Single edits to a nanobody against a Rhizoctonia solani lectin domain

The target was a ricin B lectin domain-containing protein from Rhizoctonia solani.

Target sequence, possibly one domain of the protein: MSTPIPAGKYNIKNLASGSTLDLALANPTEGTLVQGWHANGSEGQKWILKYDTGSTNFITLQNSATMTYVSFTGVGDCVAVIGSQVSRLLQPTKIDTNTYILAAASQPNYVLDILDGKPEDGRPVLLKTGKGVTSQKWVFTSV

Starting nanobody, numbered sequentially along the chain: QVQLQESGGGLVQAGGSLRLSCAASGNPVSRLFMGWYRQAPGKEREFVAAILTNGQKFYADSVKGRFTISRDNAKNTVYLQMNSLKPEDTAVYYCASLNGGYWGQGTQVTVSS

The two are predicted to dock like this:
């Protein structure tokens, strides 16, 4: 039985790469890449999780530095995840303690993944077909 | 709207080289997150290489050291130079823009032993 992730502020780490969900340069510009980056404690690596009104299952992630959201211009394989003032709803699924898969709510077979599961700073986060691999698993730590 | 067209595929002997091209229209390649993916028969499509807007490049482990991604902004084209080809590299190669999930139609690469 899944326990919902509490609303709050989080550092979000990819299980495969060990890198942190990061808005590139904490830049508020539409289309700024959401990427993997080494943990550095910045506000650009902190994400505010809120539930959609009346939902227990659909969330937004808002960057603490810019107040822009995890977003994407379409839903499909290999679509880059970006920062935008137009949010997208995500559907988290608990995999383990503090560990979740994050699906695009509109098409939940597509999930957030880090390119090729590798740790290099600047690797894009993409929507990918969900396969249950470790690069599609995200560890939330309250901040 | 971005349109992508691959070219340069073909038949090549193992150990040989090919250069794939991906001509883009509708947006400059300098503003696109561009990548190459490939799909062998009966297998899932897999990542090959990517080049970001800032010029940073990423490669799959299976091709690192043999393949090079590059772009020519004047020709609005991204390239994949494939050296030391192996029969395992046989696949349809797809160019993609990661910004919006735009894909080319693919170009066949066949590496004979």
């Amino acid at each position: 039985m899944s326990t919902p992730i509490p609303a709050g502020k989080y550092n979000i780490k990819n299980l495969a790469s060990g890198s942190t969900l990061d808005l590139a340069l904490a830049n508020p510009t539409e289309g700024t890449l959401v990427q993997g980056w080494h943990a550095n404690g910045s506000e650009g690596q902190k994400w505010i999780l809120k539930y959609d009104t009346g939902s227990t299952n659909f969330i937004t992630l808002q960057n603490s530095a810019t107040m822009t959201y995890v977003s994407f211009t379409g839903v499909g394989d290999c679509v880059a995840v970006i920062g935008s003032q137009v949010s997208r709803l995500l559907q988290p699924t608990k995999i383990d303690t503090n560990t979740y898969i994050l699906a695009a709510a509109s098409q939940p077979n597509y999930v957030l993944d880090i390119l090729d599961g590798k740790p290099e700073d600047g690797r894009p986060v993409l929507l990918k077909t969900g396969k249950g691999v470790t690069s599609q698993k995200w560890v939330f730590t309250s901040v | 709207q971005v349109q992508l067209q691959e070219s340069g595929g073909g038949l090549v002997q193992a150990g040989g080289s090919l250069r794939l091209s991906c001509a883009a229209s509708g947006n400059p390649v300098s503003r696109l997150f561009m990548g190459w993916y490939r799909q062998a028969p009966g297998k899932e499509r897999e990542f090959v290489a990517a080049i970001l807007t800032n010029g940073q490049k990423f490669y799959a482990d299976s091709v690192k050291g043999r393949f090079t991604i590059s772009r020519d902004n004047a020709k609005n084209t991204v390239y994949l130079q494939m050296n030391s080809l192996k029969p395992e590299d046989t696949a349809v190669y797809y160019c993609a823009s990661l910004n919006g999930g735009y894909w080319g139609q693919g170009t066949q690469v066949t590496v004979s032993s």

All structures and binding effects described here came from computation rather than measurement.

The first mutant, Phe58Tyr, was predicted to bind far worse than the starting design, which served as the reference. In the binder's CDR2, Phe58 had rested against target residues Leu115, Gly122 and Arg123, whereas the mutant could not be placed on the target with confidence. Tyrosine adds only a hydroxyl, so the site may have lacked room or a partner for that polar group.

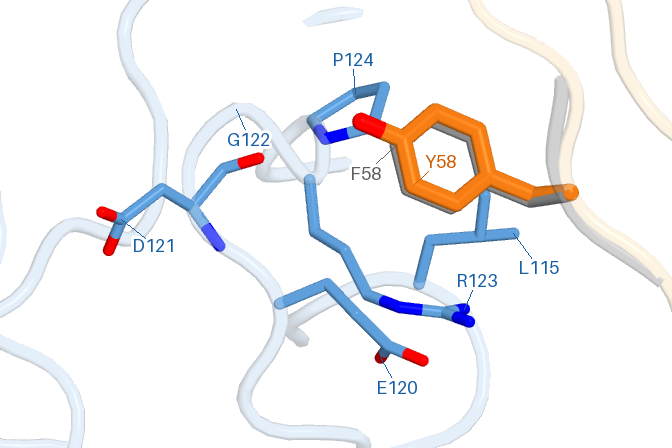
Phe58Tyr laid onto the reference pose near target Leu115 and Glu120 to Pro124, with the old side chain gray, the new one orange and target residues blue. Each close-up shows one of several predicted models, with close polar atoms joined by dashes; the discussion ignores those that don't recur across predictions.

Tyr59Gln, at the next CDR2 position, was expected to reduce affinity. Neither side chain kept a steady contact with the target, so the contacts did not explain the loss. The tyrosine may have helped to support the binder's own structure.

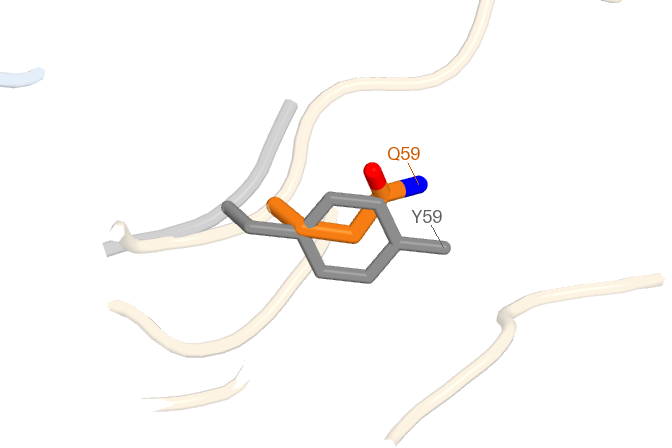
Tyr59Gln, with no target residue close enough to be drawn.

Leu52Glu, also in CDR2, made the nanobody much less likely to bind, by the model. Leucine had lain against the ring of target Pro124, and with glutamate no reliable pose emerged. A carboxylate is costly to remove from water, and a nonpolar proline ring would probably have offered little in return.

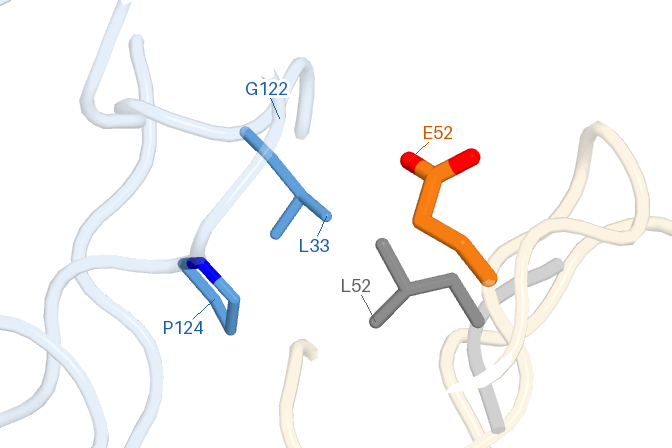
Leu52Glu beside target Leu33, Gly122 and Pro124.

In CDR1, Phe33Leu was predicted to be advantageous. The binder's phenylalanine had contacted target Leu33 and Ala80; the leucine kept the former and exchanged Ala80 for Pro124. Elsewhere, binder Phe58 gained a contact with target Glu120. A smaller side chain that was still hydrophobic may have let the neighboring CDR2 settle more closely. This mutant became the reference.

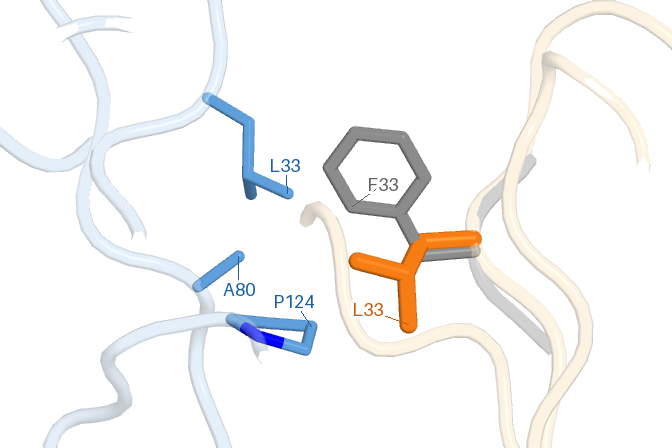
Phe33Leu beside target Leu33, Ala80 and Pro124.

The CDR2 mutant Lys57Thr was predicted to bind worse than this new reference. Neither lysine nor threonine engaged the target consistently, which left the cause unclear. Loss of the positive charge or a change in local backbone preference could have contributed.

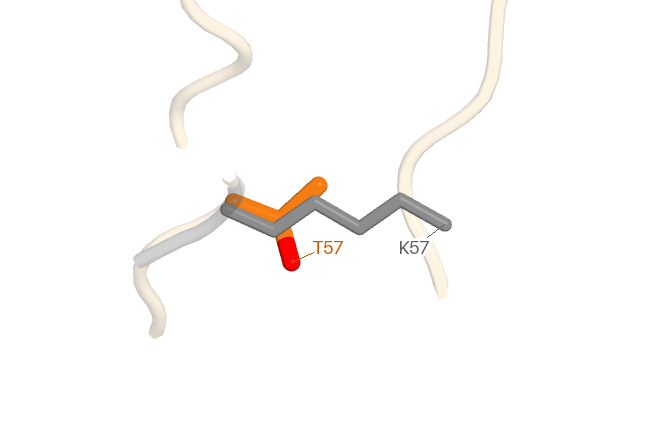
Lys57Thr, with no target residue within drawing range.

Asn99Thr, in CDR3, was expected to enhance affinity. Both residues formed a backbone hydrogen bond with target Thr73, so no new contact accounted for the gain. Threonine branches at its beta carbon and may have steadied the loop in a suitable conformation. The edit was carried forward, and the reference became Phe33Leu/Asn99Thr.

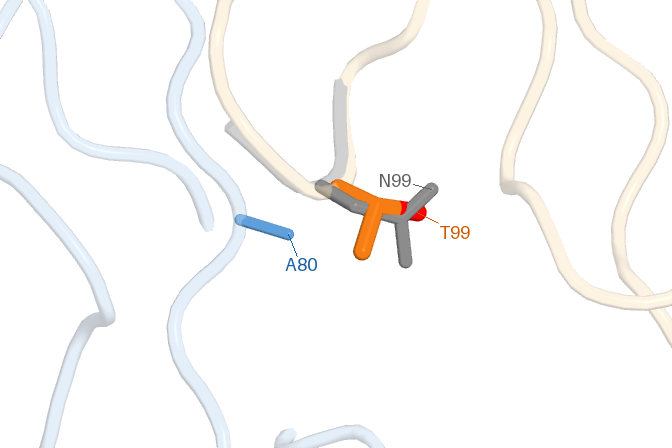
Asn99Thr beside target Ala80.

Phe58Val was predicted to be severely damaging. In the reference, the binder's phenyl ring lay across target Leu115, Glu120, Gly122 and Arg123, but the valine mutant had no dependable binding pose. Valine is hydrophobic, yet it was probably too short to cover this stretch of loop surface.

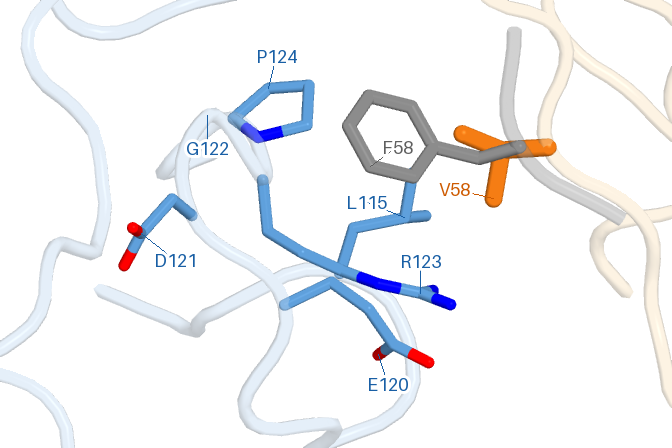
Phe58Val near target Leu115 and Glu120 to Pro124.

With Leu52Phe, the model judged binding far less likely. The leucine had met target Pro124, and the mutant's position on the target was uncertain. Aromatic rings often stack well on proline, but this one may have been too bulky for the space. Together with the glutamate result, this suggested that both size and nonpolar character mattered at binder position 52.

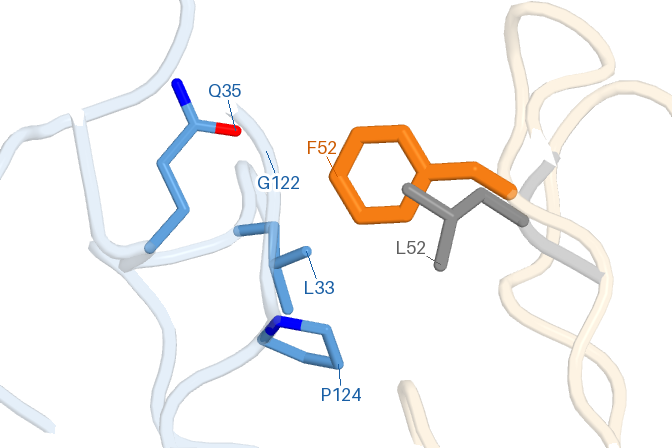
Leu52Phe beside target Leu33, Gln35, Gly122 and Pro124.

The CDR3 edit Leu98Ile was expected to reduce affinity sharply. Like leucine, isoleucine contacted target Cys78 and Leu126 and formed a main-chain hydrogen bond with the backbone of target Ala80. The contacts therefore gave no explanation. The two residues are isomers, and moving the branch nearer the backbone may have spoiled the finer fit against these target strands.

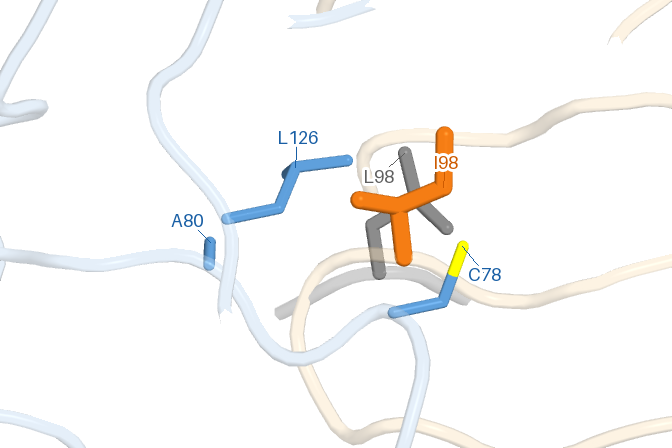
Leu98Ile beside target Cys78, Ala80 and Leu126.

Leu98Val was likewise predicted to bind much worse than the reference. The contacts with target Cys78 and Leu126 and the backbone bond to Ala80 again persisted. Valine shares isoleucine's beta branch and is shorter, so both results were consistent with a site that favored the particular shape of leucine, whose branch lies one carbon farther out.

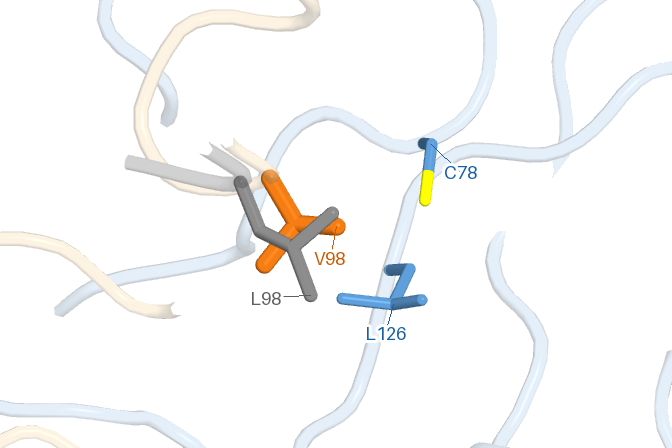
Leu98Val beside target Cys78 and Leu126.

For Phe58Asn, the predicted loss of affinity was large. The ring that had covered target Leu115 and the nearby loop gave way to a small amide, and no convincing complex was obtained. Asparagine presumably supplied too little nonpolar surface while introducing polar atoms that needed hydrogen-bond partners.

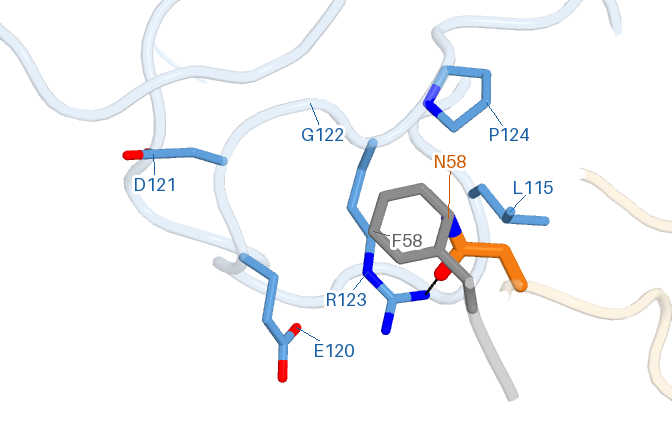
Phe58Asn near target Leu115 and Glu120 to Pro124.

The Phe58Leu mutant was much less likely to bind, according to the model. Leucine contacted target Pro124 in place of Leu115, Glu120, Gly122 and Arg123. Hydrophobicity alone thus seemed insufficient at this binder position, since a branched aliphatic chain did not reproduce the contacts of the flat ring.

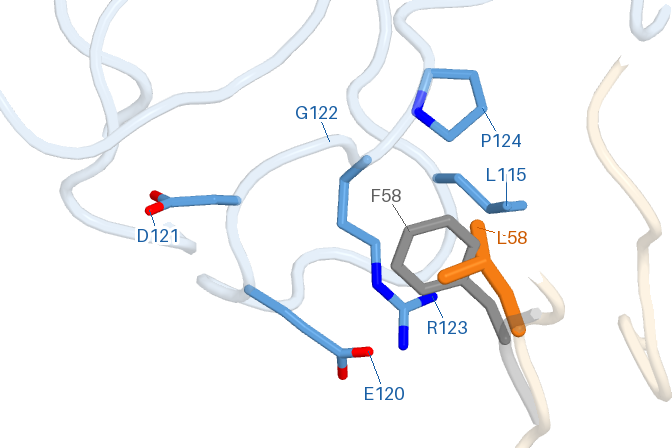
Phe58Leu near target Leu115 and Glu120 to Pro124.

Phe58Trp was also predicted to be highly damaging. The phenylalanine's contacts with target Leu115 and the adjacent loop could not be confirmed for tryptophan, because the mutant lacked a trustworthy pose. The indole preserved aromatic character but may have been too large. As with tyrosine, adding to the ring appeared to be no more acceptable than removing it.

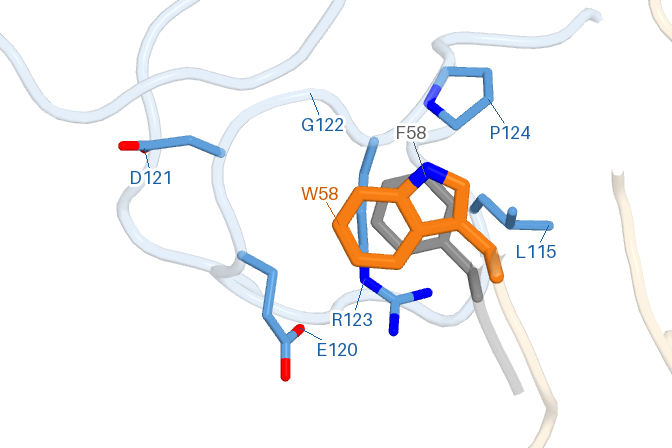
Phe58Trp near target Leu115 and Glu120 to Pro124.

Leu33Tyr, in the binder's CDR1, was expected to weaken binding greatly. In the current reference, the leucine sat against target Pro124, whereas tyrosine only grazed target Ala80. Leucine had already outperformed phenylalanine here, so the position seemed to prefer a compact aliphatic residue, and the tyrosine hydroxyl may have added a further penalty.

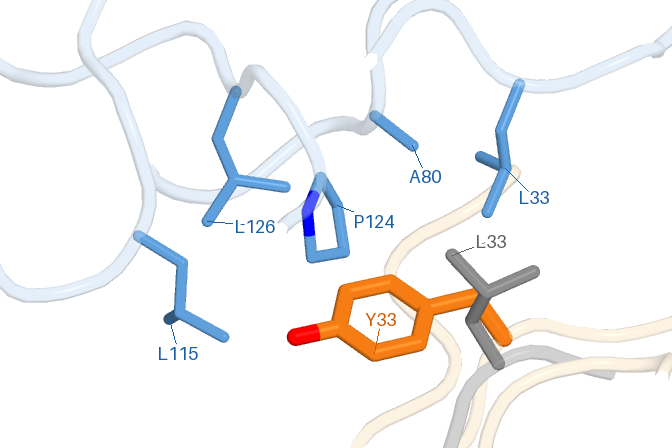
Leu33Tyr beside target Leu33, Ala80, Leu115, Pro124 and Leu126.

In CDR3, Gly101Lys was predicted to bind far worse. The glycine had only brushed target Val79, and the lysine mutant could not be positioned reliably. So slight a contact said little about the cause. A long, charged side chain may have crowded the target, or the loop may have needed backbone angles that glycine adopts most easily.

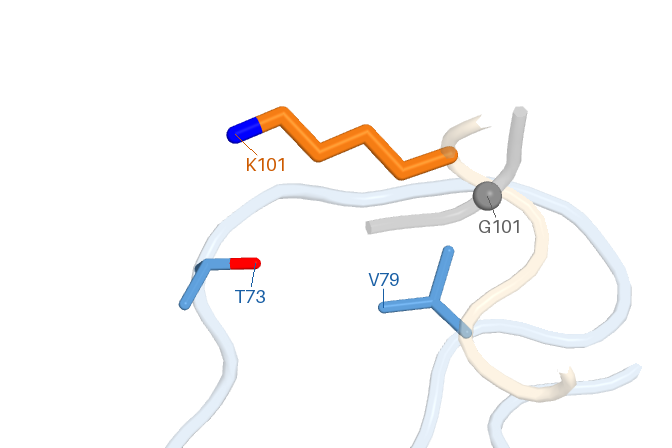
Gly101Lys laid onto the reference pose beside target Thr73 and Val79.

By the model, Phe58Gln greatly lowered the likelihood of binding. Where phenylalanine had spanned target Leu115, Glu120, Gly122 and Arg123, glutamine yielded no well-defined pose. It reaches farther than asparagine, but its flexible, polar side chain was probably an equally poor substitute for a rigid nonpolar face.

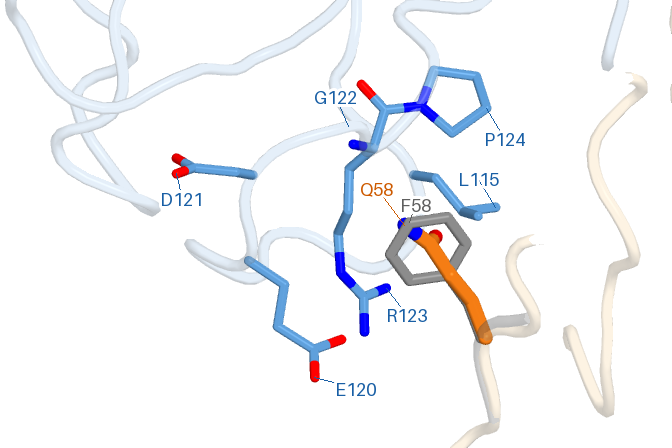
Phe58Gln laid onto the reference pose near target Leu115 and Glu120 to Pro124.

The best design overall was Phe33Leu/Asn99Thr. It was predicted to bind far better than the starting nanobody, and its interface was modelled with moderate confidence.

Final sequence: QVQLQESGGGLVQAGGSLRLSCAASGNPVSRLLMGWYRQAPGKEREFVAAILTNGQKFYADSVKGRFTISRDNAKNTVYLQMNSLKPEDTAVYYCASLTGGYWGQGTQVTVSS

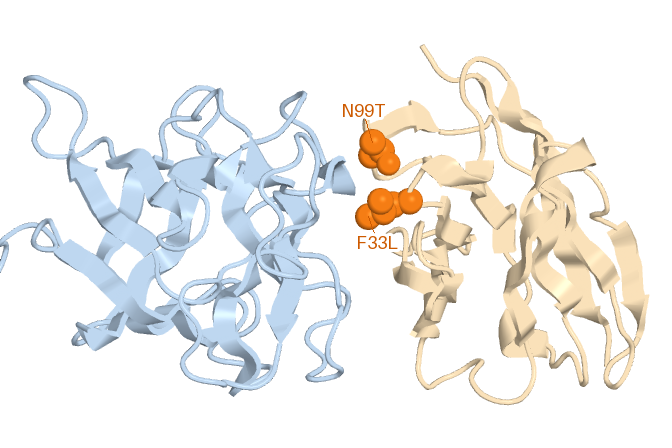
The whole final complex, with the target pale blue, the binder pale orange and the side chains changed by Phe33Leu/Asn99Thr as orange spheres.

Taken together, the predictions favored a binder with closely fitted nonpolar side chains at the main contact positions. Binder position 58 called for phenylalanine against target Leu115, Glu120, Gly122 and Arg123, as every smaller, larger or more polar replacement tried was predicted to be highly damaging. Leucine was preferred at binder positions 33 and 52, both against target Pro124, and at position 98, against target Cys78 and Leu126 and with a backbone bond to Ala80. Threonine was favored over asparagine at binder position 99, where the backbone bond to target Thr73 was retained.

Other binder residues completed the modelled interface. Tyr37 and Trp103 contacted target Cys78, Phe47 lay against target Leu115 and Asp116, and Gln56 formed a hydrogen bond with the backbone of target Asp121. Binder Glu44 and Asp61 made salt bridges with target Lys131 and Lys118, respectively. None of these was edited, so their individual importance remained untested.

The predictions argued against aromatic rings at binder positions 33 and 52, glutamate at 52, beta-branched residues at 98 and lysine in place of Gly101. They also favored keeping binder Lys57 and Tyr59, although neither steadily touched the target. Overall, this target appeared to favor exact side-chain shape over added bulk or hydrophobicity alone.